The surface this binder covers combines short strands with long loops. It offers several lysines and arginines, a loop of glycines and cysteines with accessible backbone, a small nonpolar patch and an extended tail. It belongs to a DUF1573 domain-containing protein from Bacteroidota, and the binder is a 94-residue minibinder built of β-strands.

Target sequence: MKQFFAACALMLGIVSMSVAQEVVTGPSISLDKDVHDYGTIQQGANGACEFTVTNSGTEPLIISRCKGSCGCTVPQCEKSPIAPGNTSAITVKYDTKRIGPINKSVTITSNASNEPTKVIRIKGKVEASDLGNSGGIPVKQPAAGAPTTGKQ

Starting binder: GSSYYYDDGDKELYVVERNGITYVYFDYKGLSIDVRFEDNGEVYAYVLAEEDYDYVEVYLDDDGYVNVKPDSKDIKSIKIYIKDGYVYVEIEEN

Predicted complex (target, then binder):
């Protein structure tokens, strides 16, 4: 009778999870918040807010553009390189003469390896002022029977 | 007063009526267009444009429509008006 050396052909129940960690080198963008909430503010209140950008990477971070979703939302970004570990401010100003909800975004374009296009948001609500703040250019209708032809 | 809100990620419209005045706030492609229709028939318009626009023309036409014509490859005109108690925003593209 031959001795059995049991070579176990067991289905390997061991799941080897090879985690291939990609070492990310280069600029990396990180913000203190993704959303600024004004809460409820009065018409004409100061609509400025600030986001802090950190370069969490290993190479200089360069912001090439900050663009608001509307003319009512104006970002200011420094174009100077942000060294690794350093911070910069993005100032966003909302036009608080507009009454009603605030739901706007700012798109940050950079050389960041992690998020070359980063979107931040502002939210809140502007309550109407009973004092009747007014802006804009008057556009009047003509007297009865006299048409106005707009320039083409 | 009554209000209306529409937002599809591309266009944002807010309309509110207060004390017989209709306020229209329309945002599209970096334009912010504010129109006020007063119950005496007066119309006021104000446009803010992102820096990519060099100019924006704004006027009231013979039909009582506010016309907004930016220097744009994409937008030919935007018309904002009230008809039969409703606010209309019409976008003509190139």
């Amino acid at each position: 009778m031959k001795q059995f050396f049991a070579a176990c052909a067991l289905m390997l129940g061991i799941v080897s999870m090879s985690v291939a960690q990609e070492v990310v080198t280069g600029p990396s963008i990180s913000l203190d918040k993704d959303v600024h909430d004004y809460g409820t503010i009065q018409q004409g209140a100061n609509g400025a807010c600030e986001f802090t950008v950190t370069n969490s990477g290993t190479e200089p971070l360069i912001i090439s553009r900050c663009k608001g979703s509307c003319g009512c939302t104006v970002p200011q970004c420094e174009k100077s390189p942000i060294a690794p570990g350093n911070t910069s401010a993005i100032t966003v100003k909302y036009d608080t003469k507009r009454i009603g909800p605030i739901n706007k975004s700012v798109t940050i374009t950079s050389n960041a390896s992690n998020e070359p296009t980063k979107v931040i948001r502002i939210k809140g609500k502007v309550e109407a002022s009973d004092l009747g703040n007014s802006g804009g250019i008057p556009v009047k209708q003509p007297a009865a029977g006299a048409p106005t032809t707009g320039k083409q | 007063g009554s209000s209306y809100y529409y937002d599809d990620g591309d266009k944002e419209l807010y309309v509110v009526e207060r004390n017989g005045i209709t306020y229209v706030y329309f945002d599209y492609k970096g334009l912010s267009i504010d129109v006020r229709f007063e119950d005496n028939g007066e119309v006021y318009a104000y446009v803010l444009a992102e820096e990519d626009y060099d100019y924006v023309e704004v006027y009231l036409d013979d039909d009582g429509y506010v016309n907004v014509k930016p220097d744009s490859k994409d937008i030919k005109s935007i018309k904002i008006y009230i008809k039969d108690g409703y606010v209309y925003v019409e976008i003509e593209e190139n």

Every structure and outcome here is a prediction, with no measured affinity behind it. Mutations are always in the binder, and each variant is made from and compared with the running best, initially the starting design.

## E12Y, D34W and V43F

What happens when E12Y, D34W and V43F put aromatic rings on the binder's strands?

The variant is far less likely to bind, by the model. In the running best, binder E12 forms a salt bridge with target K104, binder D34 does so with target R98, and binder V43 pairs its backbone with target V139. The variant has no reliable pose, but removing acids that face basic residues is a plausible cause.

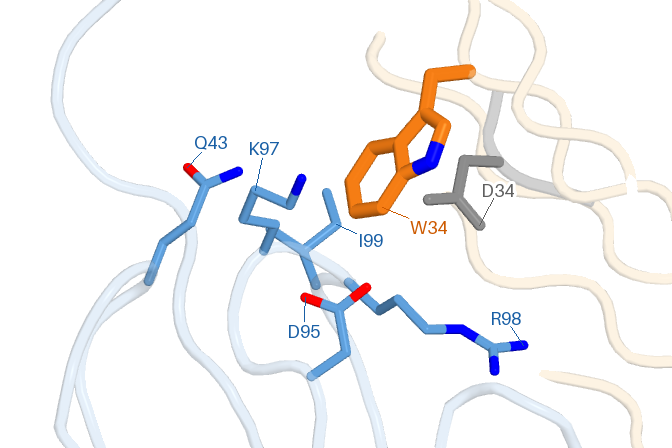
D34W near target D95, K97 and R98, with the old side chain gray, the new one orange and target residues blue. These views use one predicted model apiece and draw its polar contacts as dashes; the text counts only contacts that most of the models share.

## V43I

Does V43I, which adds a single carbon in strand 5, make a difference?

It is predicted to be tolerated, without a gain, and is not kept. The pose shifts, yet isoleucine retains valine's hydrogen bond to target V139. That bond joins backbone atoms, and both β-branched side chains suit a strand.

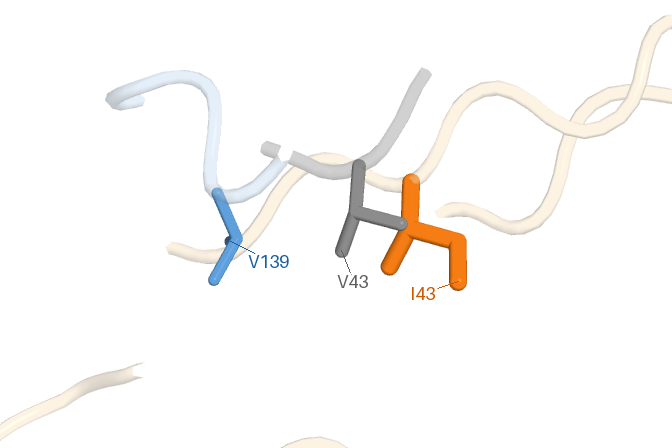
V43I beside target V139.

## R18K, E50D and E57W

How do R18K, E50D and E57W fare together?

Expected affinity stays about level, so the running best stands. Binder K18 loses arginine's salt bridge to target D130, while binder D50 still pairs with target K67. Binder position 57 has no lasting contact either way. In the shifted pose, binder E51 gains a salt bridge to target R65, which may offset the loss.

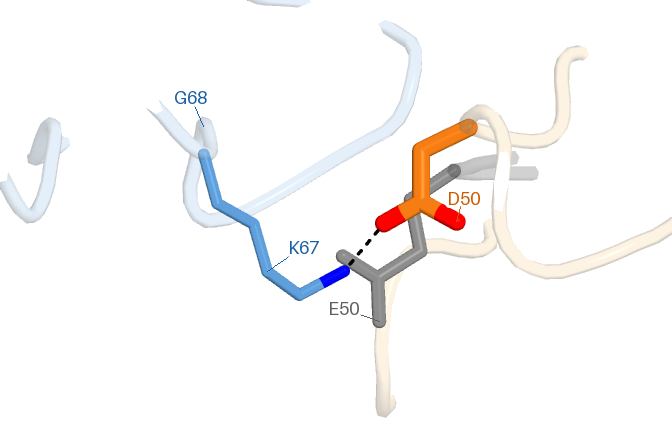
E50D near target K67 and G68.

## S32N, V43S and Y46S

What comes of the polar substitutions S32N, V43S and Y46S?

They give a much poorer predicted binder, which cannot be placed with confidence. Beforehand, binder S32 nestles against target G71 and C72 and hydrogen bonds to their backbone, while binder V43 and Y46 lie along the target's tail. Asparagine may crowd the loop, or the serines may weaken strand 5; the effects cannot be separated.

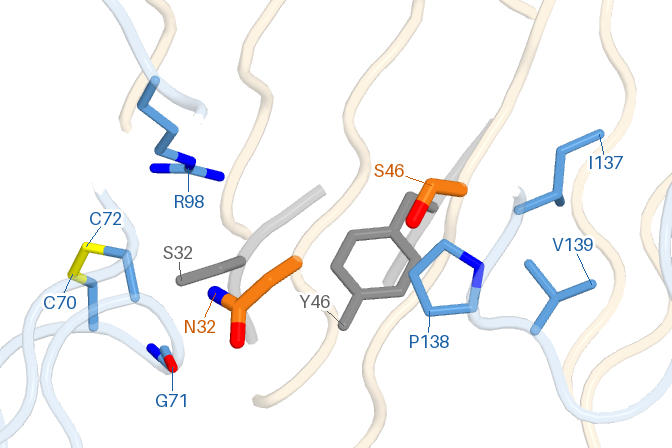
S32N and Y46S with target C70 to C72, R98 and I137 to V139.

## D34E, Y59F and D62L

How does the design respond to D34E, Y59F and D62L?

The set is expected to reduce affinity, and its pose is uncertain. In the running best, binder Y59 only grazes target V139 and binder D62 has no stable partner. Suspicion therefore falls on binder D34, whose salt bridge with target R98 may need the shorter acid, though D34E is not tested alone.

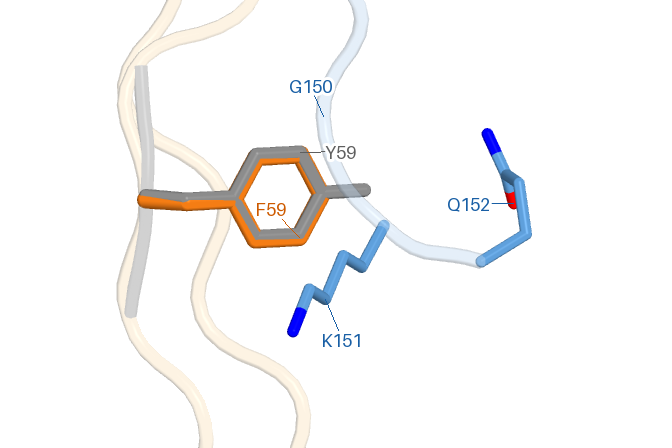
Y59F laid onto the earlier pose, with target G150, K151 and Q152.

## D62E

Does lengthening a loop acid with D62E matter?

By the model, binding is about as likely as before, and the mutation is left behind. The pose moves, but neither aspartate nor glutamate holds on to the target from this loop.

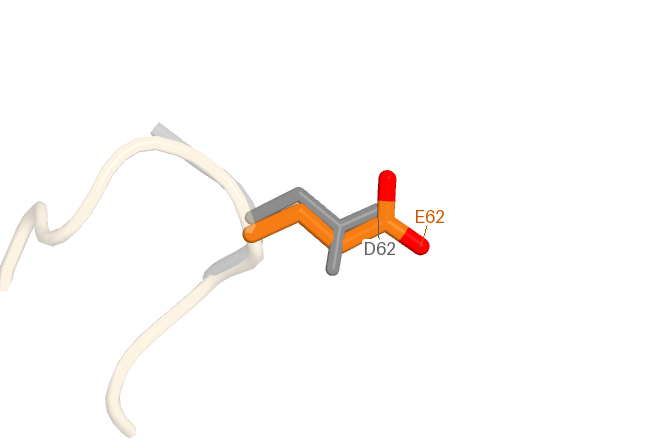
D62E, with the old binder laid onto the new pose and no target residue close enough to draw.

## E12R, S32F and E42M

What is the effect of E12R, S32F and E42M?

The combination is predicted to be severely damaging, leaving no dependable pose. E12R puts a positive charge where an acid paired with target K104, and S32F swaps the hydroxyl at target G71 and C72 for a bulky ring. Either could be responsible. Binder E42 merely brushes target V139 and K140, making its replacement a weaker suspect.

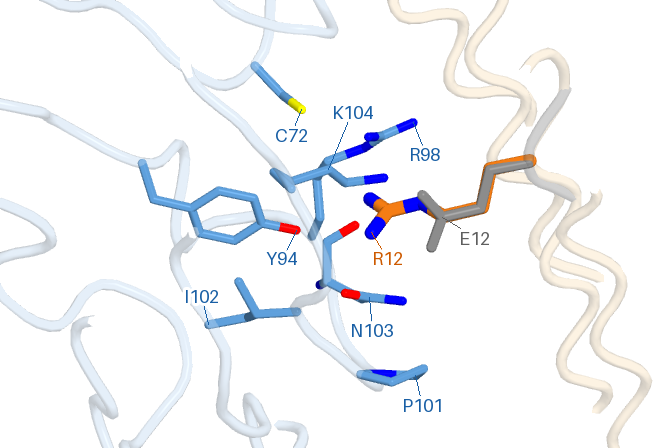
E12R laid onto the earlier pose, near target R98, N103 and K104.

## Y46R

What does Y46R do in strand 5?

It is expected to enhance affinity, and this variant becomes the running best. Tyrosine rests against target G136, whereas arginine forms a salt bridge with target D95. The new charge also sits near target K97, but the attraction apparently outweighs that repulsion. As the only change, Y46R earns the credit.

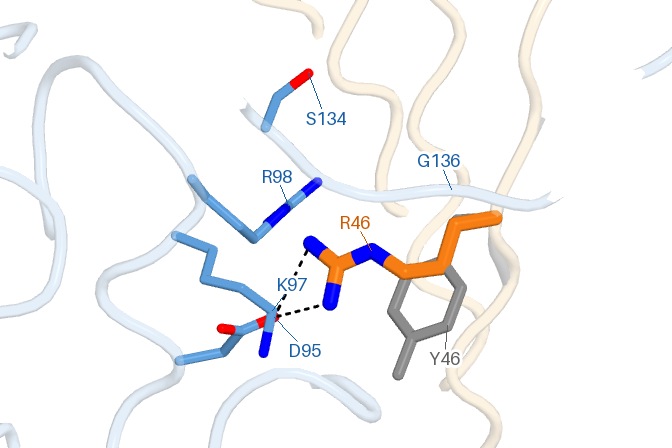
Y46R among target D95, K97, R98 and G136.

## I21V, K29P and S77K

Can I21V, K29P and S77K, all at positions without steady target contacts, affect binding?

They make a poorer predicted binder and are dropped. The new residues do not engage the target either, but the pose shifts and binder G30 loses a backbone hydrogen bond to target G71. Proline restricts backbone geometry, so K29P may distort the neighboring glycine's loop, although it is not isolated here.

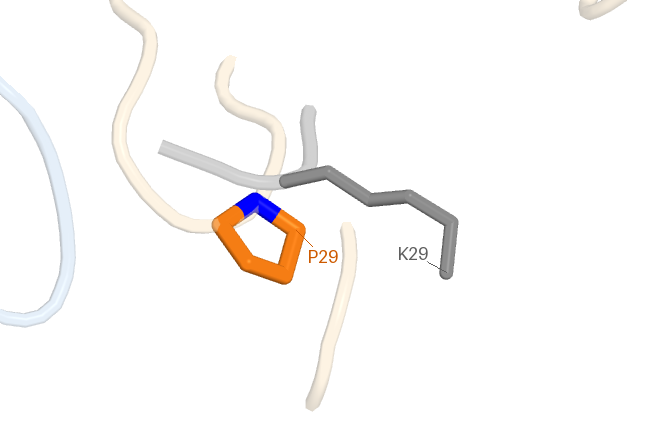
K29P, with no target residue near enough to show.

## D27P

How does D27P in strand 3 turn out?

Predicted affinity falls sharply, and no trustworthy pose remains. Binder D27 forms salt bridges with target R98 and K104. Proline removes that charge along with a backbone NH that strands use for pairing, so the damage could involve both the interface and the binder's own sheet.

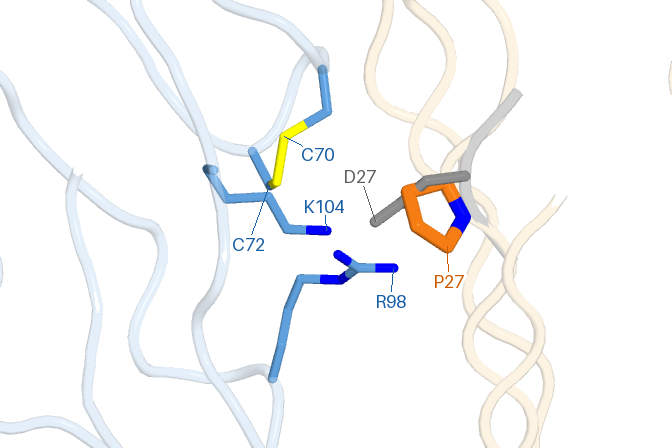
D27P laid onto the earlier pose, with target C70, C72, R98 and K104.

## V43I, E50N and G64N

What follows when V43I is joined by E50N and G64N?

This is a far better predicted binder and becomes the running best, carrying all three mutations alongside Y46R. Binder N50 trades a salt bridge with target K67 for a hydrogen bond to the backbone of target G68. Binder I43 now only skims target P138 and V139, losing its backbone bond, and binder position 64 stays out of contact.

In the shifted pose, binder Y4 meets target K151 and Q152, and binder R46 approaches the like charge of target R98. Since V43I alone was neutral earlier, an amide suited to the target's loop backbone is an appealing explanation, but no single mutation can claim the gain.

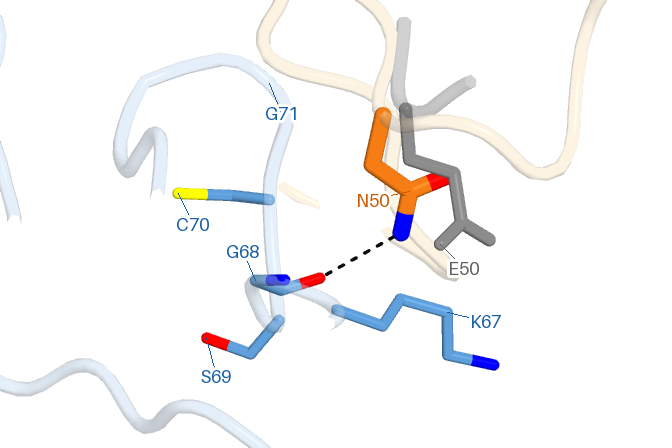
E50N beside target K67 through G71.

## I21V

What does I21V do on its own?

The model finds it tolerated, with no advantage, so it is not adopted. Neither side chain has a lasting target contact. Binder Y4 slips off target K151 as the pose adjusts, at no evident cost.

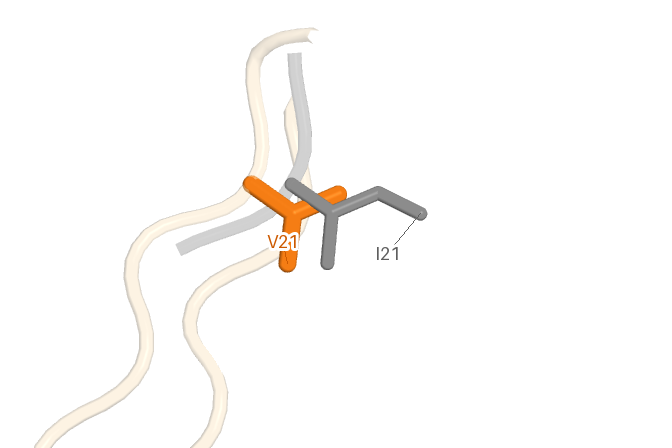
I21V, with no target residue within drawing range.

## Y59L

Does trading a ring for a branched chain through Y59L change anything?

Expected affinity is essentially unchanged, and tyrosine stays. Binder Y59 lies against target Q141, while leucine just reaches target V139. Binder Y4 also leaves target K151 and Q152, suggesting that these tail contacts contribute little, although the separation of binder R46 from target R98 might compensate.

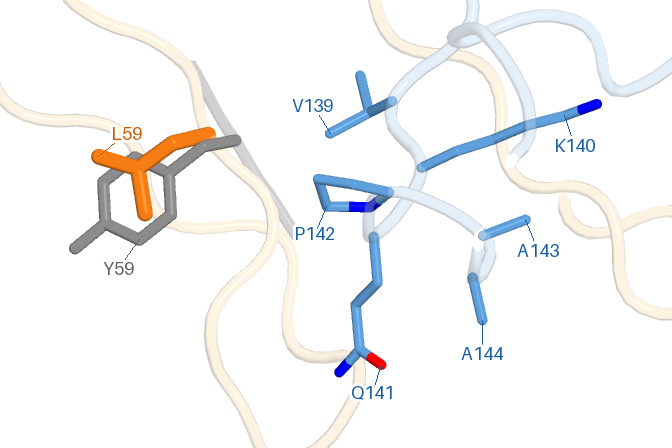
Y59L along target V139 to A144.

## Y23F

What if Y23F removes a hydroxyl from strand 3?

The result is an equally good predicted binder, and the running best is retained. Binder Y23 makes only glancing contact with target N133, and phenylalanine has no steady partner, so the hydroxyl seems dispensable.

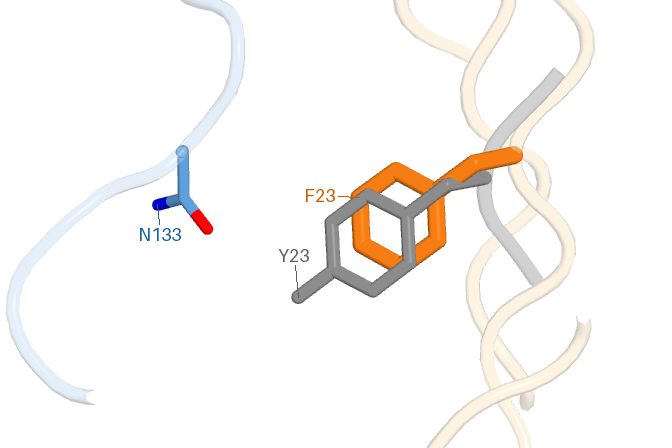
Y23F near target N133.

## D7L, D34K and V89F

Where do D7L, D34K and V89F take the design?

They are expected to reduce affinity greatly. D7L loses a hydrogen bond to target N103, and V89F gives up a faint touch on target G150. Binder K34 forms a salt bridge with target D95 in place of aspartate's bridge with R98. Meanwhile binder S32 loses its bond to the backbone of target C72 and gains one to R98. Relieving the repulsion between binder D34 and target D95 apparently cannot pay for these disturbances.

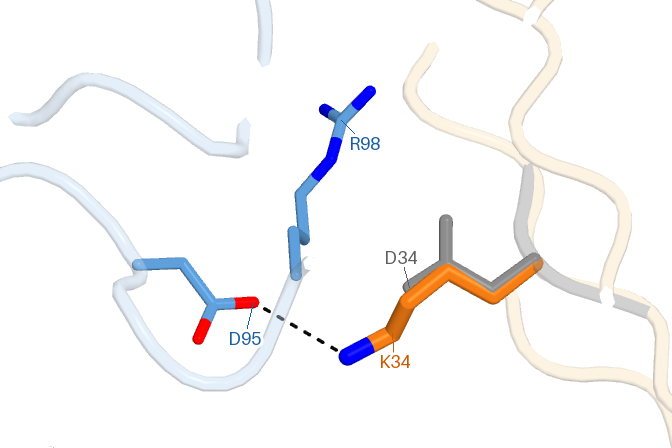
D34K with target D95 and R98, the old binder laid onto the new pose.

## Y14M, S32L and R36L

How do the nonpolar replacements Y14M, S32L and R36L perform?

Binding becomes much less likely, by the model, and the pose is unresolved. In the running best, binder Y14 covers target I99, G100 and P101, binder S32 bonds to target G71 and C72, and binder R36 lightly touches the tail. Losing the flat ring may hurt. Every larger residue tried at binder position 32 also accompanies a steep decline, though always with other mutations.

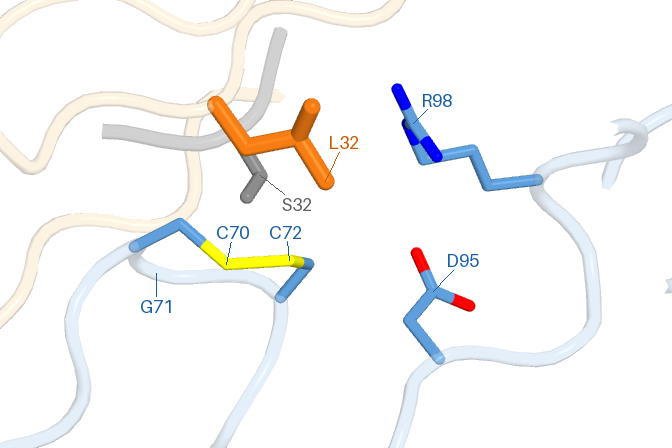
S32L with target C70, G71, C72, D95 and R98.

## L48V, S77P and E92L

What results from L48V, S77P and E92L?

Together they are predicted to be damaging. Binder L48 touches target G71 and D95, whereas the shorter valine reaches only G71, and binder Y4 leaves the target's tail. Binder positions 77 and 92 have no stable target contact before or after, though proline could disrupt strand 8. The contacts do not settle the cause.

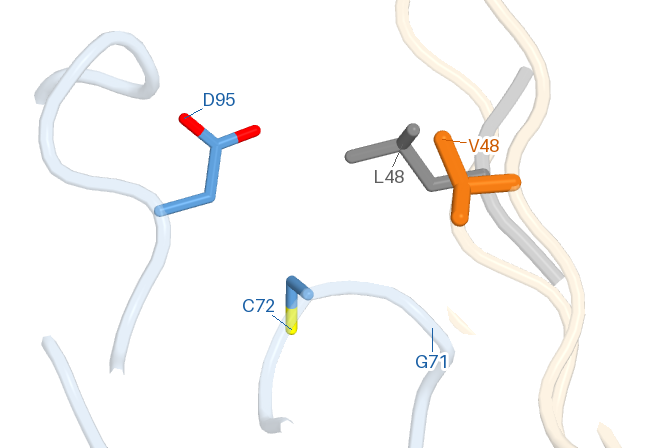
L48V near target G71, C72 and D95.

## E51D

Does shortening a loop acid with E51D alter the picture?

It is predicted to be tolerated but no better, and is not kept. Aspartate preserves the salt bridge to target R65 and the contact with K67, so charge seems to matter more than reach. Binder L48 also parts from target D95, suggesting that this loss alone does not explain the previous variant's decline.

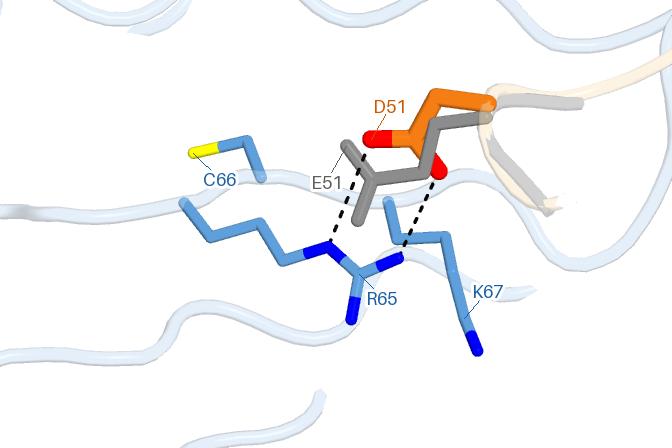
E51D with target R65, C66 and K67, the old binder laid onto the new pose.

## What the target wants

The best design overall carries V43I, Y46R, E50N and G64N, and is a far better predicted binder than the start.

Final binder: GSSYYYDDGDKELYVVERNGITYVYFDYKGLSIDVRFEDNGEIYARVLANEDYDYVEVYLDDDNYVNVKPDSKDIKSIKIYIKDGYVYVEIEEN

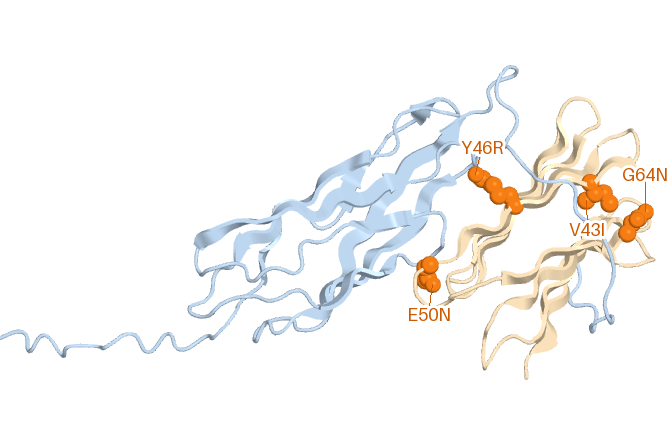
The whole final complex, with the target pale blue, the binder pale orange and side chains that differ from the start as orange spheres.

The predictions favor acids facing the target's basic residues: binder E12, D27 and D34 at target K104 and R98, and binder E51 and D52 at target R65 and K67. Arginine at binder position 46, paired with target D95, is the one gain traced to a single mutation.

Along target G68 to C72, they favor small or polar residues that bond to backbone, namely binder G30, S32 and N50. Binder Y5, Y14, V16 and Y25 supply rings and nonpolar surface over target I99 to P101, while binder A45 pairs its backbone with target I137 in the tail.

Modest changes at binder positions 21, 23, 51, 59 and 62 appear neutral. The predictions argue against proline at binder position 27 and, on the weaker evidence of combined mutations, against bulk at 32, replacing the acids at 12 and 34, and proline at 29 or 77.